# Side-chain swaps in a minibinder against a DUF4406 protein

The target, a DUF4406 domain-containing protein from Flavobacterium: MNQTIYIAGKVTGELPEPTTDKFKKKQIELEGKGFDVVNPIEVVNNVNENWHTAMEMCLQALESCDAIFMVPCYVDSKGAKVELKRAKEMGIQIYYNLKEII

The starting design, a 90-residue minibinder: SKKKEKLFEKTEKGSDLAIDLMAMSEDPKDEKEGDDLSSALGFLLVIFDGLGVDNVPDKIFKKIKKSYKKEEKLVKKAEKIVKAKLKANQ

Modelled complex:
């Protein structure tokens, strides 16, 4: 019944704990708005995963989502940019801030 | 305003083209250009979204327009390359 939303943002090249905290905080906020959340850090669940394999897993997880939330740091992430393009191809709802979510 | 909506649309289209250039390119030079261009245009889109397209103050809008104009040549280059690649795949 709930819509499922994917969180897109910069994961690689960041310190693990601050990045995990950032995505978890966003997940809690979106869950408070009534979404089921797909968190890419939990999708890959392996800090040593090959980038291409991690990207394939994330794109596959995105394929089952109803919406995508773009964290502003996405502008520095090739992976998040590819996910944005895929979301546009899928025609799903794209959010850039929580105010867009009623 | 109509001007702010048009610039937003141009910036969004340019960003999409830049992402296509980045993702479709086998040439590292074109990949880097697409990545850099999409970052620059993405930053402008984040500003538009954060303020609301119609609510962007005129001062900020002028700065965004100036920044877009700096990238306009690269947007046109990206469009040509992407269109050529799409035709080659027909």
């Amino acid at each position: 019944m709930n819509q499922t939303i994917y969180i897109a943002g910069k994961v690689t090249g960041e310190l693990p704990e601050p990045t995990t905290d950032k995505f978890k905080k966003k997940q809690i906020e979106l869950e408070g708005k009534g979404f089921d959340v797909v968190n890419p850090i939990e999708v890959v669940n392996n800090v040593n995963e090959n980038w291409h394999t991690a990207m394939e897993m994330c794109l596959q997880a995105l394929e089952s989502c109803d919406a995508i939330f773009m964290v502003p740091c996405y502008v520095d992430s090739k992976g998040a940019k590819v996910e944005l393009k895929r979301a546009k191809e899928m025609g799903i709802q794209i959010y850039y801030n929580l105010k867009e979510i009623i | 305003s109509k001007k702010k909506e048009k610039l937003f649309e141009k910036t969004e289209k340019g960003s999409d083209l830049a992402i296509d250039l980045m993702a479709m390119s086998e040439d590292p030079k074109d990949e880097k250009e697409g990545d850099d261009l999409s970052s620059a245009l993405g930053f402008l889109l984040v500003i538009f979204d954060g303020l609301g397209v119609d609510n962007v103050p005129d001062k900020i809008f002028k700065k965004i327009k100036k920044s877009y104009k700096k990238e306009e040549k690269l947007v046109k280059k990206a469009e040509k390359i992407v269109k050529a690649k799409l035709k080659a795949n027909q």

The site was largely helical and rich in lysine. The target's Lys78, Lys81, Lys85 and Lys88 faced binder helix 1 and the early part of helix 2, while the rest of helix 2 ran past the target's Pro72 to Asp76 and a loop bearing Tyr96 and Asn97. All structures and effects on binding described here were computed, with none measured in a laboratory.

## Helix 2 at the target's Asp76 and Tyr96

The first variant carried F43R, replacing a helix 2 phenylalanine that only grazed the target's Val75. Compared with the starting design, it showed a large gain in predicted affinity. The arginine formed a salt bridge with the target's Asp76, so the gain probably came from trading a poorly buried ring for a charge with a partner. The swap was kept.

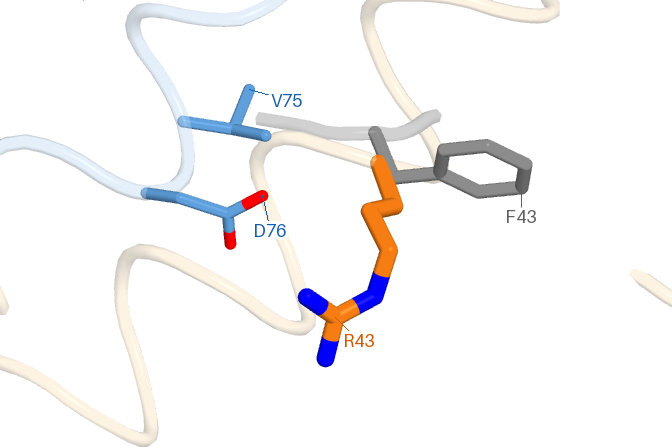
F43R beside the target's Val75 and Asp76, with the old side chain gray, the new one orange and target residues blue. These views use one predicted model apiece and draw its polar contacts as dashes; some don't hold up in repeat predictions, and the text doesn't count them.

D49Y replaced a helix 2 aspartate that lay against the target's Tyr96, hydrogen-bonded to Asn97 and sat near the like charge of Glu100. Modelling suggested much better binding. The tyrosine retained the Tyr96 packing and had a backbone hydrogen bond to Asn97. Relief of charge repulsion and a broader packing surface may both have helped, and this swap was also carried forward.

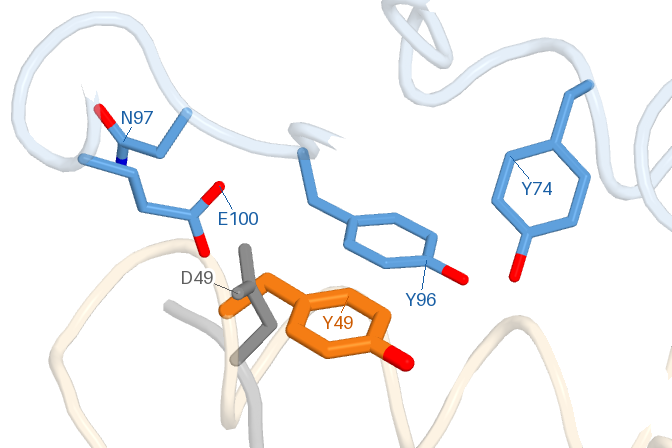
D49Y with the target's Tyr74, Tyr96, Asn97 and Glu100.

## The target's lysine-rich helix and Pro72

A23P changed a helix 1 alanine that rested on the target's Lys85. With this swap, the modelled complex seemed far more loosely bound than the best design so far. Proline made no lasting target contact. It lacks the amide hydrogen needed for helical hydrogen bonding, so it probably disturbed the local backbone.

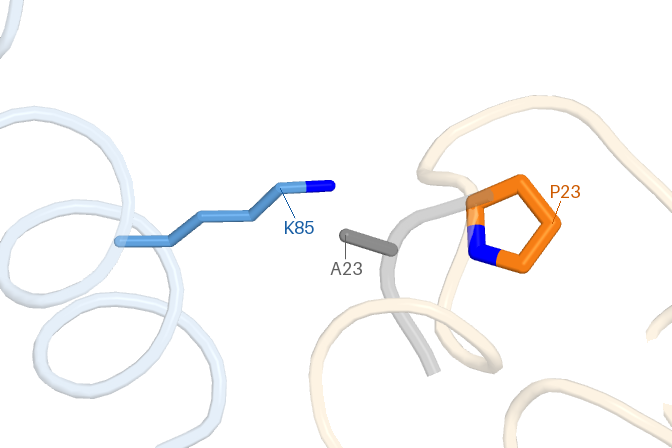
A23P next to the target's Lys85.

D20E+V46F altered both helices: binder Asp20 had formed a salt bridge with the target's Lys85, and binder Val46 had packed against the target's Pro72. The variant was predicted to bind much less avidly than the best design so far. The glutamate touched Lys85 without bridging it and approached the target's negative Glu89, while the phenylalanine spread across the target's Pro72, Tyr74 and Tyr96. Poorer charge pairing or crowding by the ring could have been responsible, but neither swap was tried alone.

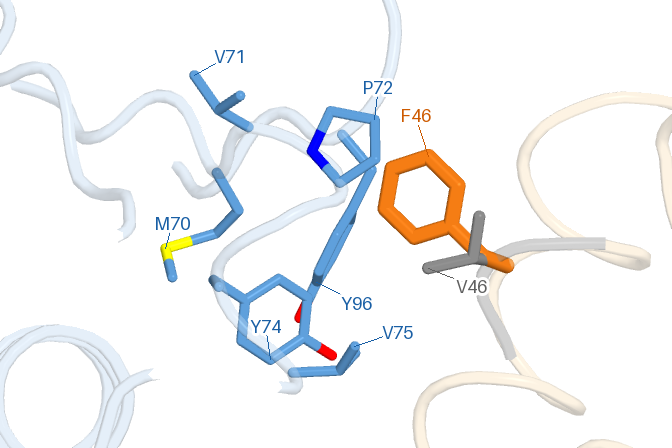
V46F among target residues including Pro72, Tyr74 and Tyr96.

D35P replaced a helix 2 aspartate that leaned on the target's Lys78 and held Lys81 through a salt bridge and a backbone hydrogen bond. Incorporating it was expected to reduce affinity sharply. Proline found no stable partner, and binder Glu31 lost its bridge to Lys78, although binder Asp36 gained one to Lys81. Losing a well-placed charge and straining the helix probably both mattered.

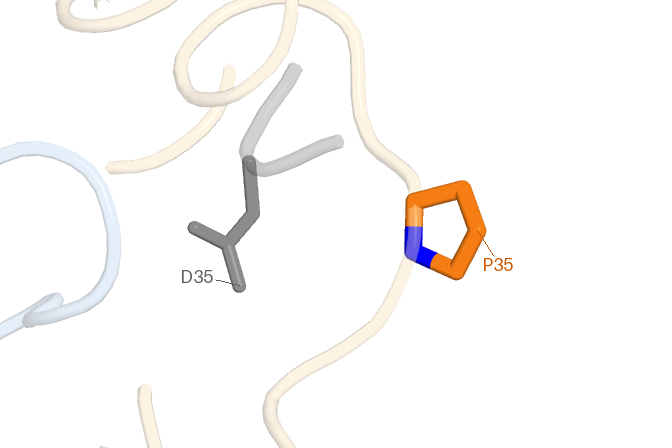
D35P, with the old binder laid onto the new pose.

D16E lengthened a helix 1 aspartate that packed against the target's Lys88 and paired with its charge. Introducing it left predicted binding about intact. The glutamate only brushed Lys88, suggesting that this bridge was dispensable. The binder kept Asp16.

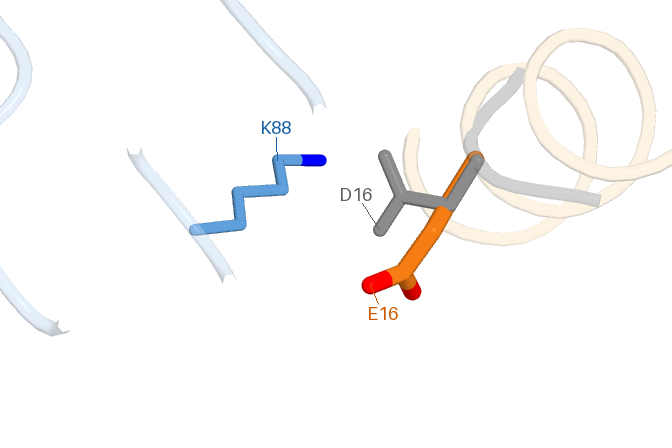
D16E beside the target's Lys88.

## Along helix 2, between the target's Tyr96 and Lys81

Y49L exchanged the binder tyrosine that met the target's Tyr96 and Asn97. Compared with the best design so far, this variant showed a loss of predicted affinity. Leucine still lay against Tyr96 but lacked the backbone hydrogen bond to Asn97. Elsewhere, binder Glu12 and Arg43 gained contacts with the target's Lys88 and Val75, respectively, while binder Ala23 left the target's Lys85. A shorter, wholly nonpolar side chain apparently suited the loop less well.

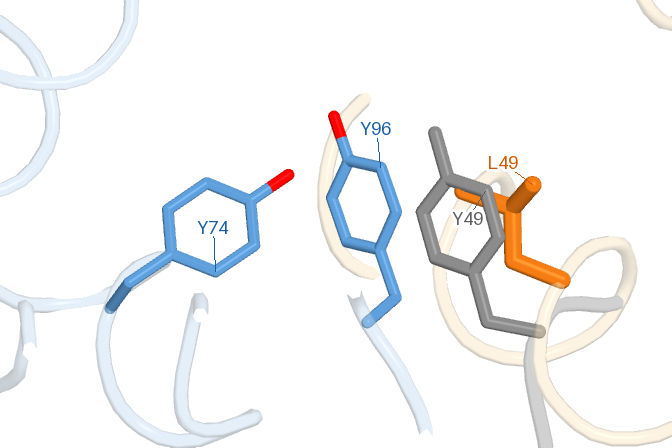
Y49L with the target's Tyr74 and Tyr96.

S38D replaced a binder serine that touched the target's Lys81 and hydrogen-bonded to it. The calculation suggested much poorer binding. The aspartate did form a salt bridge with Lys81, but binder Asp16 lost its packing against the target's Lys88. Stripping water from a carboxylate in this spot may have cost more than the new pairing repaid.

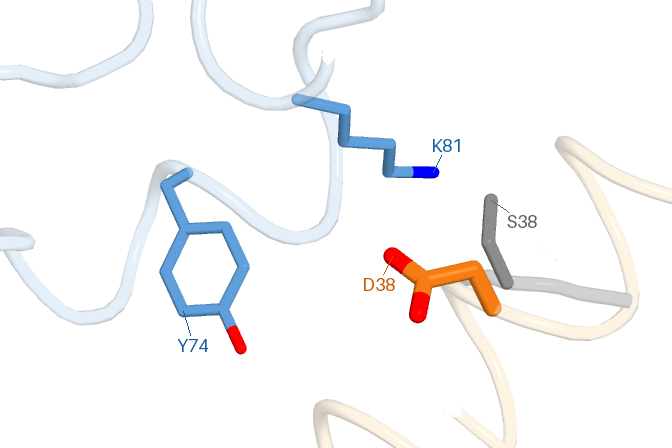
S38D near the target's Tyr74 and Lys81.

G42M added a side chain where a binder glycine had scarcely met the target's Tyr74 and Val75. With it, the modelled complex seemed much more loosely bound. Methionine packed against both residues and the target's Lys81, and binder Tyr49 gained a hydrogen bond to the target's Tyr96. However, binder Ala23 and Val46 came away from the target's Lys85 and Pro72, as though the added bulk had wedged the surfaces apart.

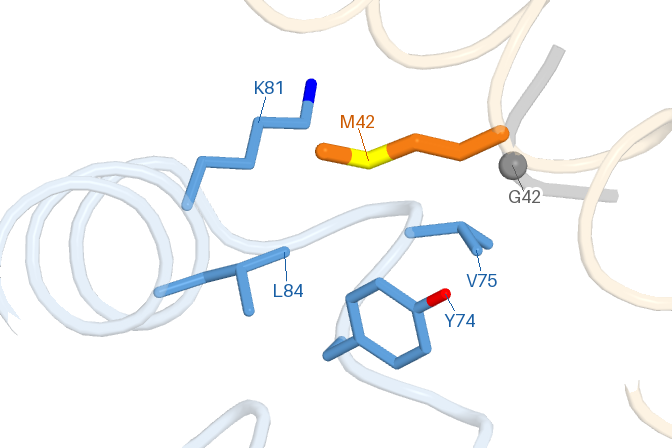
G42M amid the target's Tyr74, Val75, Lys81 and Leu84.

S39M replaced a binder serine that hydrogen-bonded to the target's Lys81 and to the backbone of its Val75. This variant was expected to bind about as well as the best design so far. Methionine merely skimmed those residues and the target's Asp76, so the serine's bonds may have been worth little more than bonds to water. The swap was not kept.

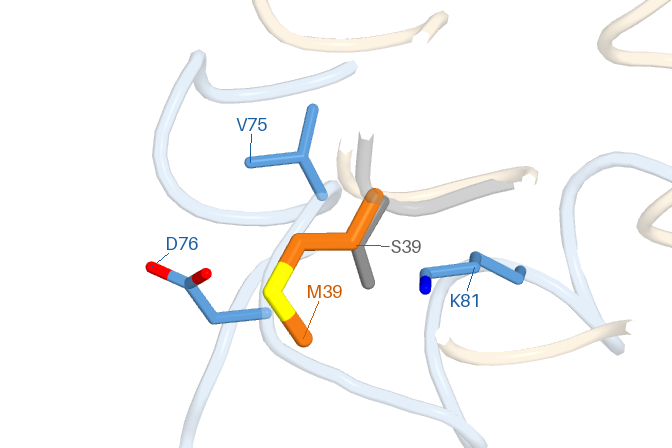
S39M with the target's Val75, Asp76 and Lys81.

Y49W enlarged the binder's aromatic residue at the target's Tyr96 and Asn97. Incorporating it made little difference to computed affinity. Tryptophan preserved the packing and the backbone hydrogen bond and also reached the target's Tyr74. Either ring seemed adequate, and tyrosine stayed in the best design so far.

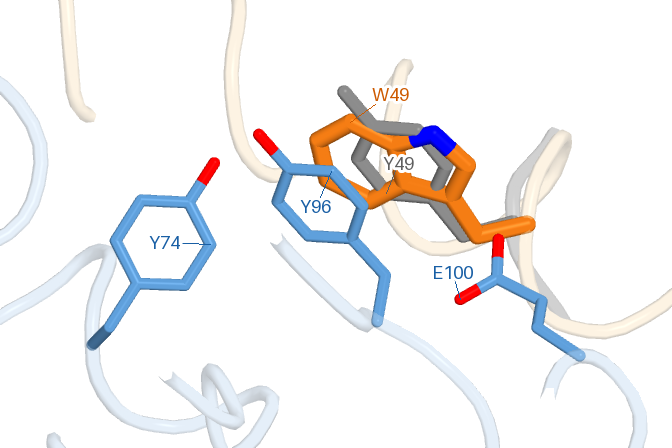
Y49W beside the target's Tyr74, Tyr96 and Glu100.

D20M+R43I replaced the binder residues that formed salt bridges with the target's Lys85 and Asp76. Introducing the pair lowered predicted binding greatly. Both bridges disappeared, leaving methionine resting on Lys85 and isoleucine hardly reaching the target's Val75. The result fitted the earlier benefit of binder Arg43, although the loss could not be apportioned between the swaps.

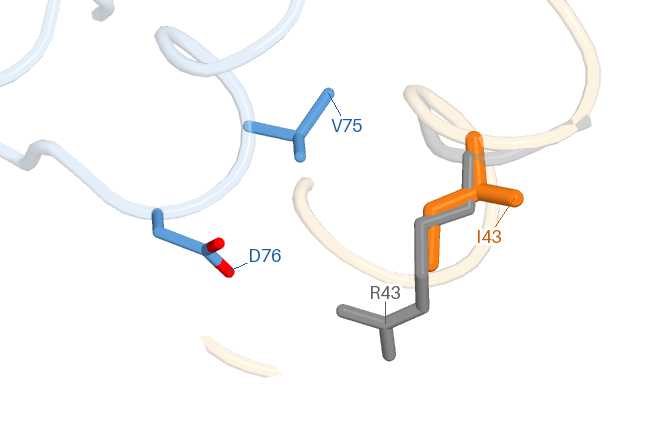
R43I with the target's Val75 and Asp76.

## The target's Tyr96 loop and binder helix 3

Y49R+G50E changed neighbors on helix 2. Both had made backbone hydrogen bonds to the target's Asn97, and the tyrosine had also packed against its Tyr96. Compared with the best design so far, the double variant showed a gain in predicted affinity. Arginine maintained the Tyr96 packing and hydrogen-bonded to the target's Tyr74, glutamate lightly touched the target's Pro72 and Lys99, and the Asn97 bonds were gone. Arginine's flat, hydrogen-donating tip plausibly suited the two tyrosines, but glutamate near a lysine may also have contributed. Both swaps were carried forward.

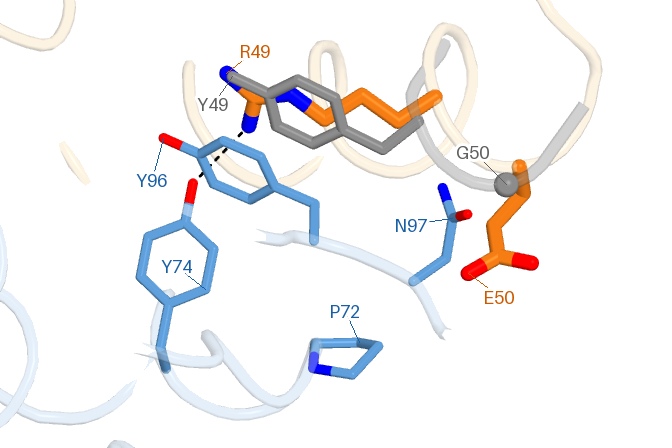
Y49R+G50E with the target's Pro72, Tyr74, Tyr96 and Asn97.

D58E altered a helix 3 aspartate that had no persistent contact with the target. Modelling suggested essentially unchanged binding. The glutamate made no such contact either, consistent with a conservative swap outside the interface, and it was not adopted.

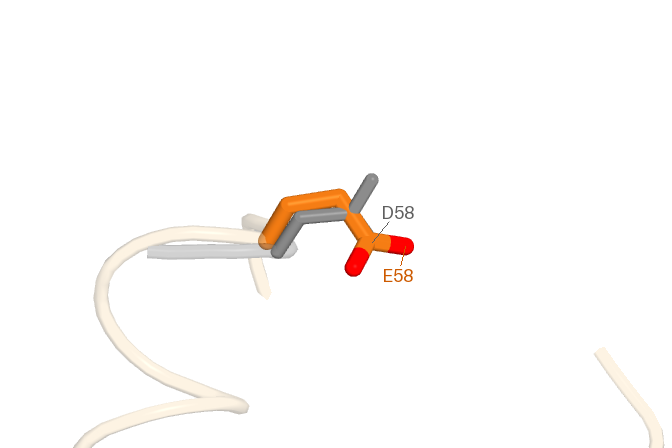
D58E on the binder.

## Around the target's Lys81

S39F+R49K replaced the binder serine bonded to the target's Val75 and Lys81, along with the binder arginine that engaged the target's Tyr74 and Tyr96. With both swaps, the modelled complex seemed more loosely bound. Phenylalanine settled on the target's Val75 and Asp76, while lysine kept the Tyr96 packing without the Tyr74 hydrogen bond. Binder Arg43 lost its bridge to Asp76, though binder Glu12 gained one to the target's Lys88. The ring may have displaced Arg43, or lysine may have stood in poorly for arginine.

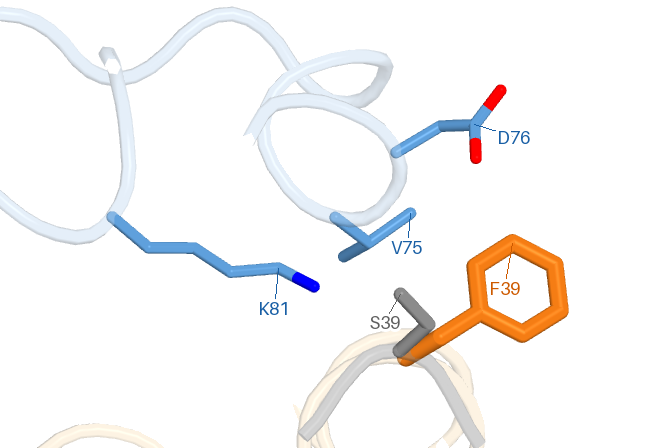
S39F beside the target's Val75, Asp76 and Lys81.

S38Q changed the other binder serine that hydrogen-bonded to the target's Lys81. The variant was predicted to bind less avidly than the best design so far. Glutamine kept the Lys81 contacts and hydrogen-bonded to the target's Tyr74, but binder Arg49 lost its own bond to that tyrosine. Binder Glu50 gained a backbone hydrogen bond to the target's Lys99. Taken with S38D, this suggested that the position suited a small, neutral side chain.

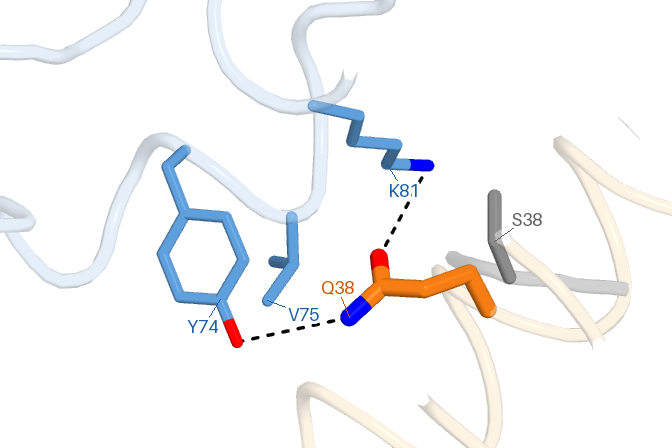
S38Q with the target's Tyr74, Val75 and Lys81.

I19E replaced a helix 1 isoleucine that lay against the target's Lys81 and Lys85. Introducing it was expected to lower binding substantially. Glutamate gave up both contacts and formed a salt bridge with the target's Lys88 instead. Lysines have long hydrocarbon stems, and covering them was probably worth more here than another charge pair.

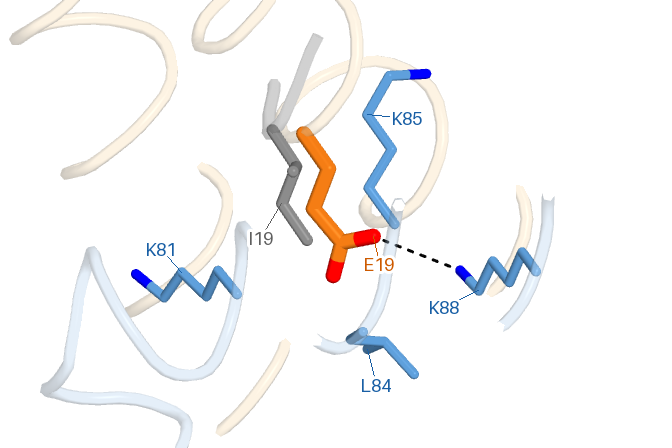
I19E among the target's Lys81, Leu84, Lys85 and Lys88.

## The interface as a whole

The best design overall carried F43R+D49R+G50E relative to the start. It was predicted to bind far better than the starting design, and its interface was modelled with confidence.

Its sequence: SKKKEKLFEKTEKGSDLAIDLMAMSEDPKDEKEGDDLSSALGRLLVIFRELGVDNVPDKIFKKIKKSYKKEEKLVKKAEKIVKAKLKANQ

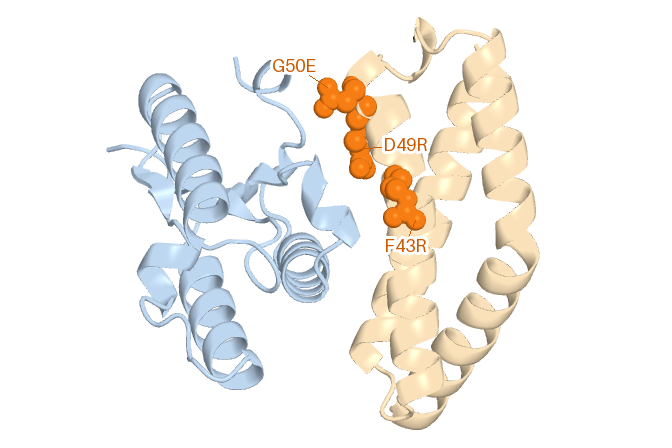
The final complex, with the target pale blue, the binder pale orange and side chains that differ from the start as orange spheres.

The predictions favored a binder that met both the charges and the stems of the target's lysines. Acidic residues at binder positions 16, 20, 31 and 35 paired with the target's Lys88, Lys85, Lys78 and Lys81, respectively, while binder Ile19, Met22 and Ala23 supplied nonpolar packing. Along helix 2, the preferred design kept Ser38 and Gly42 small, placed Arg43 opposite the target's Asp76 and retained Val46 against the target's Pro72. Binder position 49 did best with a large, flat side chain on the target's Tyr96: tyrosine or tryptophan, or better still arginine accompanied by Glu50.

The predictions tolerated glutamate at binder positions 16 and 58 and methionine at 39. They disfavored proline at 23 or 35, added bulk at 38 or 42, an acid at 19, 38 or 49, and combinations that broke the Arg43 salt bridge. An extra contact often failed to improve predicted binding when it came at the expense of an existing one.